# Shaping a nanobody against PqqD

The target is coenzyme PQQ synthesis protein D (PqqD) from Paenibacillus, a small protein whose family helps make the cofactor pyrroloquinoline quinone. The site lies mostly on strands, where hydrophobic side chains sit near several acidic ones. The binder is a 124-residue nanobody.

Target sequence: MASYIHKEKFEVLELDGESVILNADAFMVTTLNEVGSFCWSLLHEPCTIRQMIQTVQTHYAVEDESIEQDIEQFVTHLMDCGLIRHAS

Starting nanobody: QVQLQESGGGLVQAGGSLRLSCAASGRTGGIVLAGWFRQAPGKEREFVAAIIWLLGTTYDADSVKGRFAISRDNAKNTVYLQMNSLKPEDTAVYYCAAKVVFREGDGIGDDAYWGQGTQVTVSS

Numbering runs sequentially along each chain, without an antibody scheme. All structures and binding changes here come from a prediction model's assessment of each interface, not from measurement. Each mutant is built on and compared with the parent, the best design so far.

## 1. V32P and D106P

The computed effect of V32P with D106P is strongly negative for binding. In the parent, CDR1's Val32 rests against target Leu13 and Leu22, while CDR3's Asp106 grazes Glu18. The mutant cannot be placed reliably, perhaps because proline restricts the backbone of these loops.

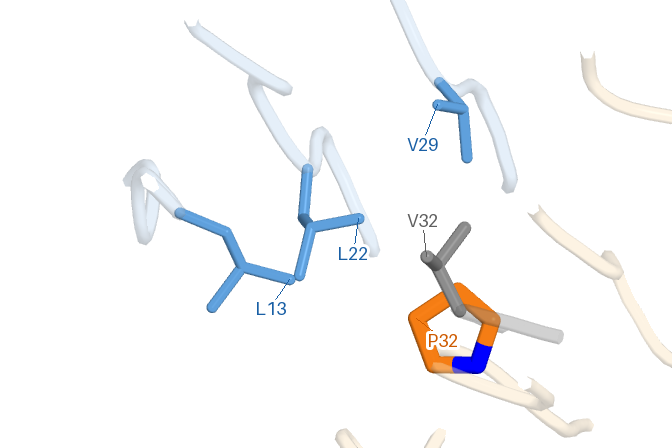
V32P near target Leu13, Leu22 and Val29, with the old side chain gray, the new one orange and target residues blue. Throughout, dashed lines are the polar contacts of just the one model drawn; the text goes by what most predictions agree on, which may be fewer bonds.

## 2. I108Y and D110S

If tested, I108Y with D110S should come out about level with the parent, which stays. In CDR3, Tyr108 keeps the backbone hydrogen bond to target Thr31 and adds a hydrogen bond to Asp16, but gives up Glu18 and Val20. Ser110 only brushes Val29, where aspartate lay against Val29 and Thr31. Gains and losses may cancel.

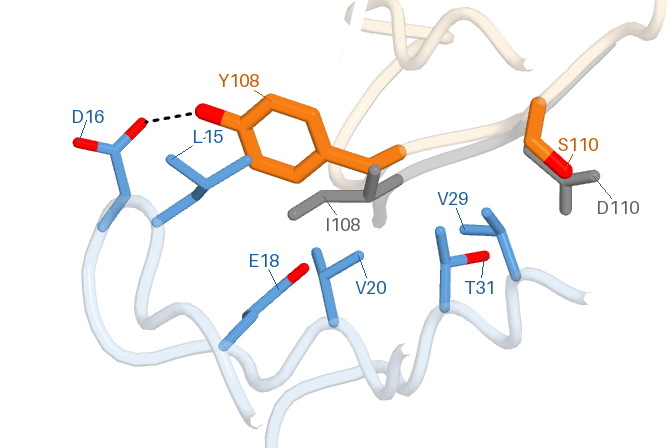
I108Y and D110S near target Leu15, Asp16, Val29 and Thr31.

## 3. D106R, G107F and I108A

The D106R, G107F and I108A mutant seems, in the model, to bind far less strongly than the parent. No dependable pose emerges. Binder positions 106 and 107 only skim target Glu18, but Ile108 covers Leu15, Glu18, Val20 and Thr31. Alanine could hardly fill that space, though replacing flexible Gly107 might also distort CDR3.

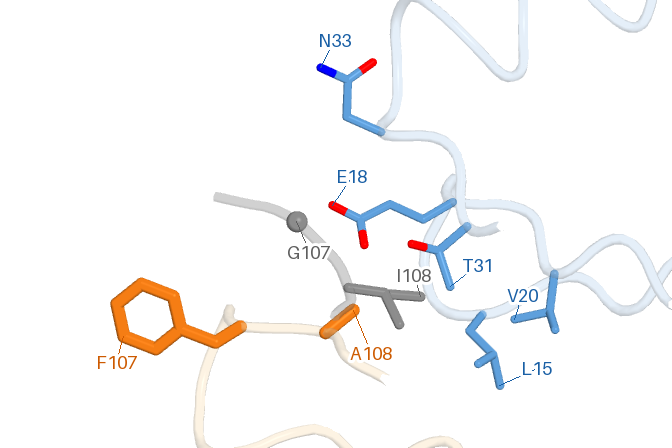
I108A and G107F near target Leu15, Glu18, Val20 and Thr31.

## 4. L33P and Y59L

With L33P and Y59L, the nanobody is predicted to grip much worse. The parent's Leu33, in CDR1, meets target Ala24, Phe27 and Val29, and CDR2's Tyr59 meets Ala24 and Asp25. The mutant's position is too uncertain to read contacts from, but both substitutions plausibly weaken the hold around Ala24.

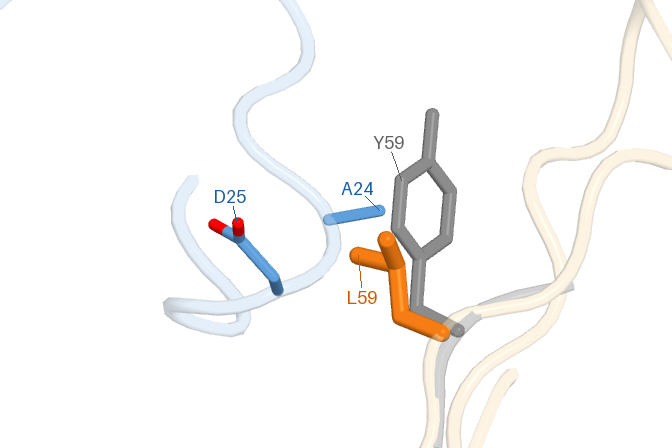
Y59L near target Ala24 and Asp25, with the mutant laid onto the parent's pose.

## 5. G29F, K99Y and D110S

According to the model, G29F with K99Y and D110S likely enhances binding, and this mutant becomes the parent. CDR3's Lys99 lay against target Phe27 and Val29. Tyr99 keeps both, reaches Met28 and hydrogen-bonds to the backbone of Phe27.

An aromatic ring should suit this greasy patch better than a charged chain, although nothing isolates its effect. Binder position 29 has no lasting contact before or after, and Ser110 touches only lightly.

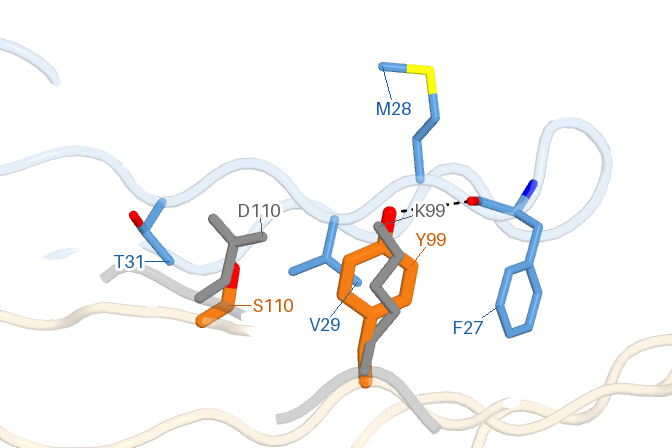
K99Y and D110S near target Phe27, Met28, Val29 and Thr31.

## 6. V32I and V101F

For the V32I and V101F mutant, predicted affinity falls relative to the parent. Ile32 trades target Leu13 for Val20, while CDR3's Phe101 leaves Val20 for Leu15. The binder's Ile108 also stops resting against Thr31. The larger side chains appear to rearrange the hydrophobic contacts without improving the fit.

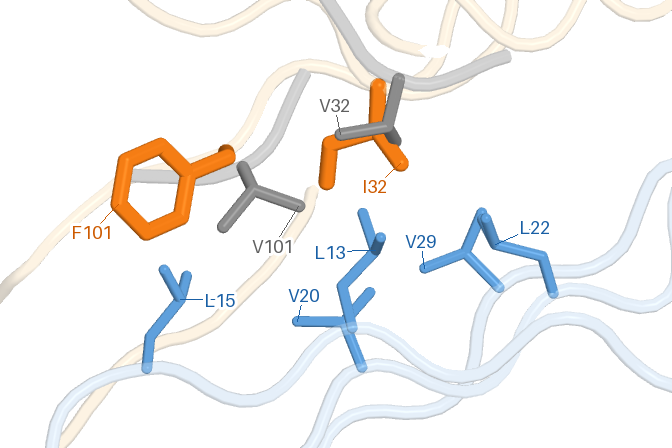
V32I and V101F near target Leu13, Leu15, Val20 and Leu22.

## 7. L33M, I52V and Y59P

Computed against the parent, L33M with I52V and Y59P is negative for binding. Met33 swaps target Val29 for Met28. In CDR2, the shorter Val52 only grazes Glu11, Leu22 and Ala24, and Pro59 loses Asp25. Binder Thr57 gains a hydrogen bond to Glu11, apparently too little to offset the looser fit.

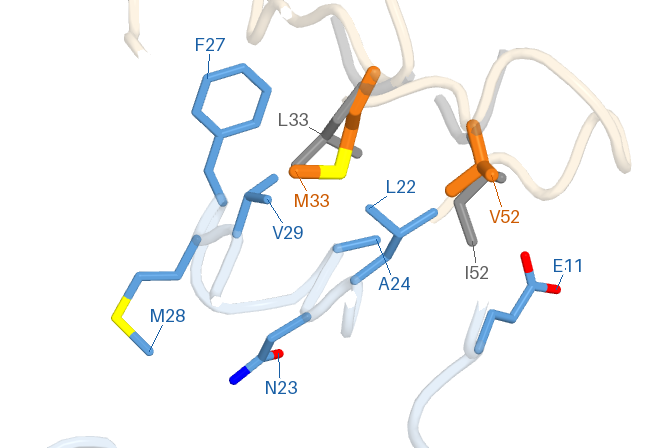
L33M and I52V near target Glu11, Leu22, Ala24, Met28 and Val29.

## 8. A34V and Y99V

A34V with Y99V is expected to come out behind the parent. CDR1 position 34 skims target Phe27 either way. Val99 still meets Phe27 and Val29, but loses Met28 and the hydrogen bond to Phe27's backbone. This suggests that tyrosine's reach and polar tip both have value.

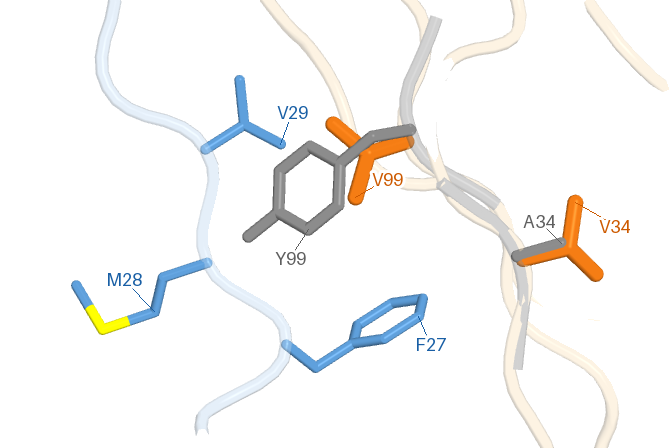
Y99V and A34V near target Phe27, Met28 and Val29.

## 9. A50Y and Y59R

The A50Y and Y59R mutant appears to bind more strongly in the model, making it the new parent. CDR2's Ala50 met only target Phe27, whereas Tyr50 also covers Ala24 and Asp25 and hydrogen-bonds to the latter. Arg59 replaces tyrosine's contacts with a salt bridge to Asp25. That carboxylate now has both a donor and a countercharge, a plausible source of the gain.

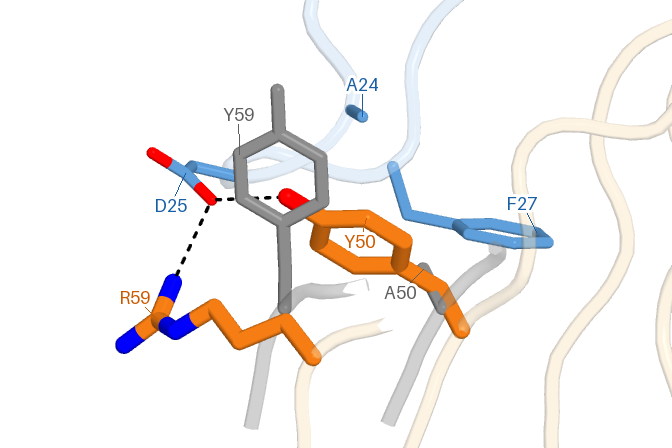
A50Y and Y59R near target Ala24, Asp25 and Phe27.

## 10. G35E and Y50H

With G35E and Y50H, the predicted grip is far worse than the parent's. His50 keeps target Ala24 but loses Asp25 and Phe27. CDR1's Glu35 presses against Phe27, which glycine hardly reached, and binder Tyr99 loses its hydrogen bond there. Crowding a carboxylate against that ring is probably costly, despite new Phe27 contacts from the binder's Ala112 and Trp114.

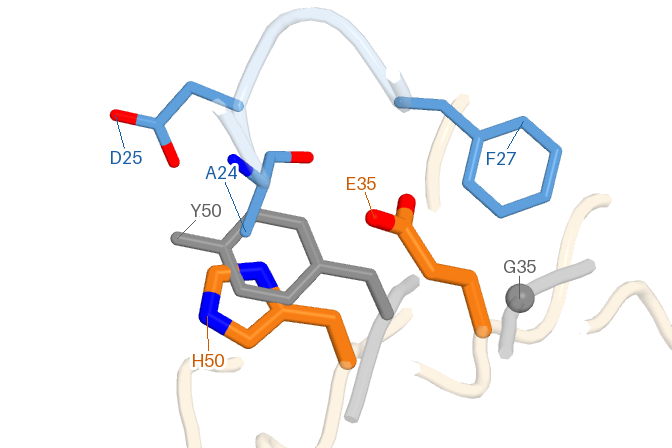
Y50H and G35E near target Ala24, Asp25 and Phe27.

## 11. L33I and A97M

The model indicates that L33I with A97M likely diminishes binding by a wide margin. Ile33 picks up target Leu22 but lets go of Phe27 and Val29. CDR3's Met97 meets Phe27 as alanine did, with much more bulk. The space around that ring may be too tight for methionine, or may need leucine's shape at 33.

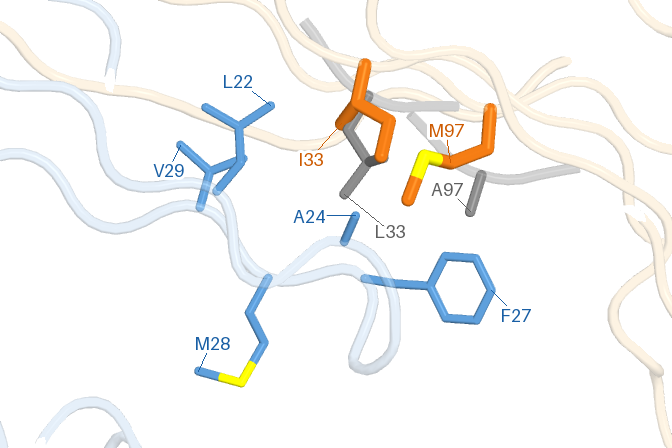
L33I and A97M near target Leu22, Ala24, Phe27 and Val29.

## 12. Y99H and S110P

The Y99H and S110P mutant has lower computed affinity than the parent. His99 retains tyrosine's partners, including the hydrogen bond. Pro110 loses serine's faint touch on target Val29 and Thr31, and binder Ile108 slips off Glu18. These small changes leave the drop largely unexplained.

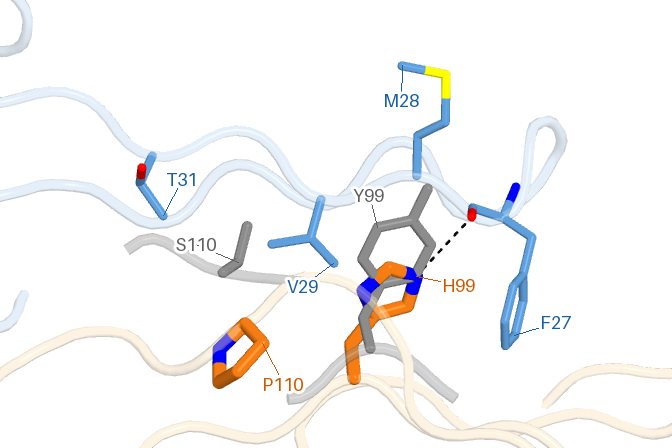
Y99H and S110P near target Phe27, Met28, Val29 and Thr31.

## 13. I52T and V101I

In the computed comparison, I52T with V101I is positive for binding and takes over as parent. Ile52 had been touching only target Ala24. Thr52 instead lies against Glu11 and Leu22 and hydrogen-bonds to Glu11, which binder Leu54 and Thr57 now also engage. Ile101 stays on Val20. Threonine seems apt where acidic and hydrophobic surfaces meet, though either substitution may contribute.

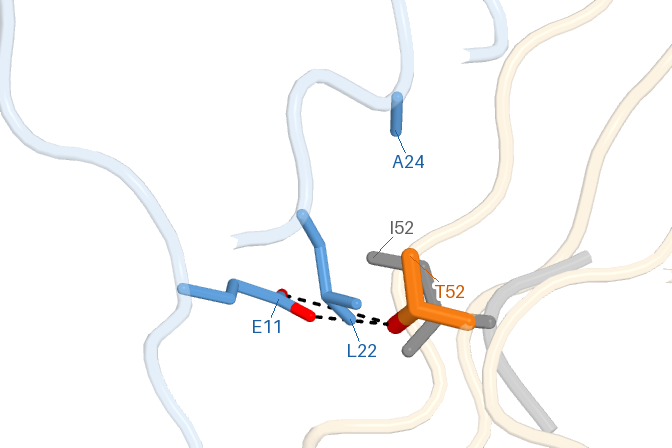
I52T near target Glu11, Leu22 and Ala24.

## 14. G107R and I108L

Put to the test, G107R with I108L should finish about even with the parent, which is kept. Arg107 merely brushes target Glu18 and Asn33. Leu108 preserves the Leu15 and Glu18 contacts and the backbone hydrogen bond to Thr31, but drops the one to Glu18. Binder Arg103 gains a salt bridge to Glu18, perhaps compensating.

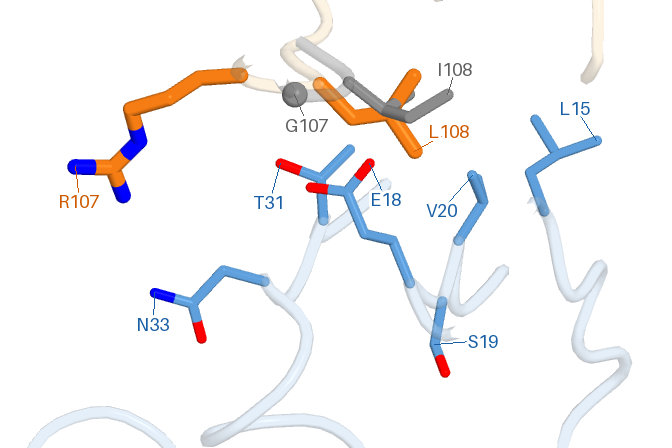
I108L and G107R near target Leu15, Glu18, Thr31 and Asn33.

## 15. Y99W and S110L

As modelled, the Y99W and S110L mutant binds much less strongly than the parent. Trp99 keeps only target Phe27, without the hydrogen bond, while Leu110 takes over Met28 and Val29. The nanobody shifts position, and its Val32 and Leu33 both lose Val29. Together, the bulkier side chains probably overfill this patch.

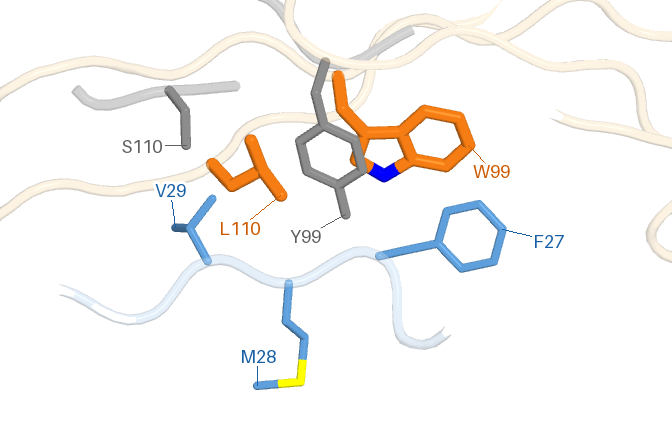
Y99W and S110L near target Phe27, Met28 and Val29, with the parent laid onto the new pose.

## 16. T52I and L54I

With T52I and L54I, the nanobody is expected to grip worse than the parent. Ile52 returns to target Ala24, and the hydrogen bonds to Glu11 from binder positions 52 and 57 disappear. CDR2's Ile54 keeps Leu13 but loses Glu11 and Val12. Both substitutions withdraw from Glu11, supporting the idea that it matters.

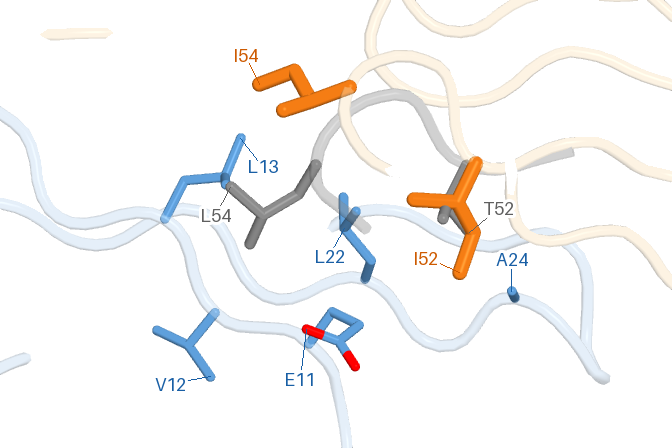
T52I and L54I near target Glu11, Val12, Leu13 and Ala24.

## 17. Y50K and R59K

By the model's account, Y50K with R59K likely weakens binding greatly. Both lysines form salt bridges with target Asp25, and Lys50 still meets Ala24 and Phe27, adding a hydrogen bond to Ala24's backbone. The contacts do not explain so large a loss. Possibly lysine pays heavily for shedding water where tyrosine's ring sat.

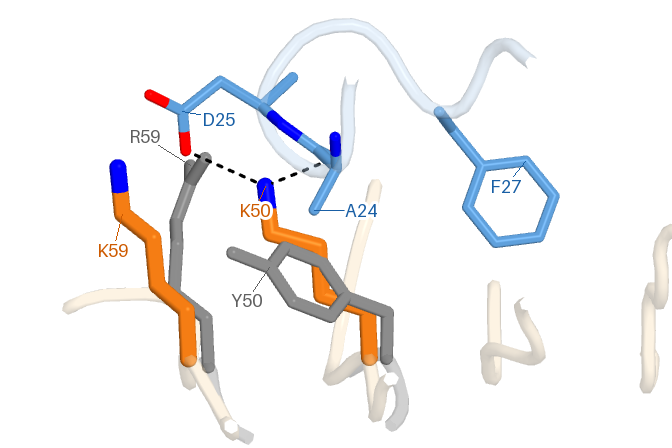
Y50K and R59K near target Ala24, Asp25 and Phe27.

## What PqqD wants from a binder

The best design is mutant 13, which carries G29F, A50Y, I52T, Y59R, K99Y, V101I and D110S. Its interface is modelled confidently, and it is predicted to bind far better than the starting nanobody.

Final nanobody: QVQLQESGGGLVQAGGSLRLSCAASGRTFGIVLAGWFRQAPGKEREFVAYITWLLGTTRDADSVKGRFAISRDNAKNTVYLQMNSLKPEDTAVYYCAAYVIFREGDGIGSDAYWGQGTQVTVSS

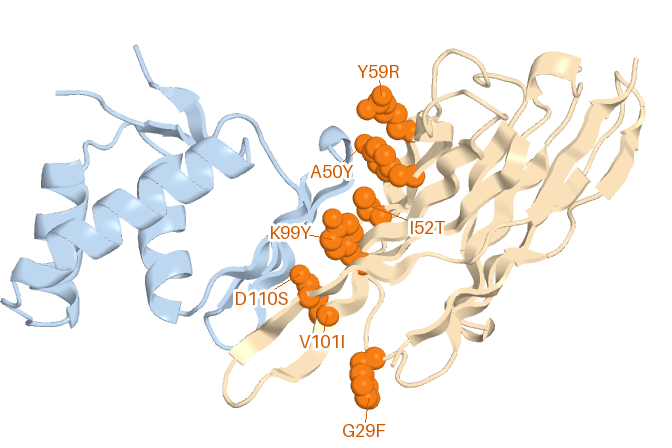
The final complex, with the target pale blue, the binder pale orange and side chains that differ from the start as orange spheres.

The predictions favor a close, mostly nonpolar fit around target Phe27, supplied by binder Leu33, Phe37, Tyr50, Ala97 and Tyr99. Tyrosine suits 50 and 99, apparently combining a broad ring with a hydrogen bond. Along the target's strands, they favor aliphatic side chains: Val32 against Leu22 and Val29, Leu54 against Val12 and Leu13, Ile101 against Val20, and Ile108 against Leu15. Position 108 seems to tolerate leucine or tyrosine, with its backbone still bonded to Thr31.

For the target's acidic residues, the predictions favor hydroxyls and arginines: binder Thr52 and Thr57 for Glu11, Tyr50 and Arg59 for Asp25, and Arg103 for Asp16.

They disfavor proline in the binding loops, extra bulk or charge beside Phe27, and lysines in place of the pair at Asp25. Because every mutant combines substitutions, each single-position preference remains an inference.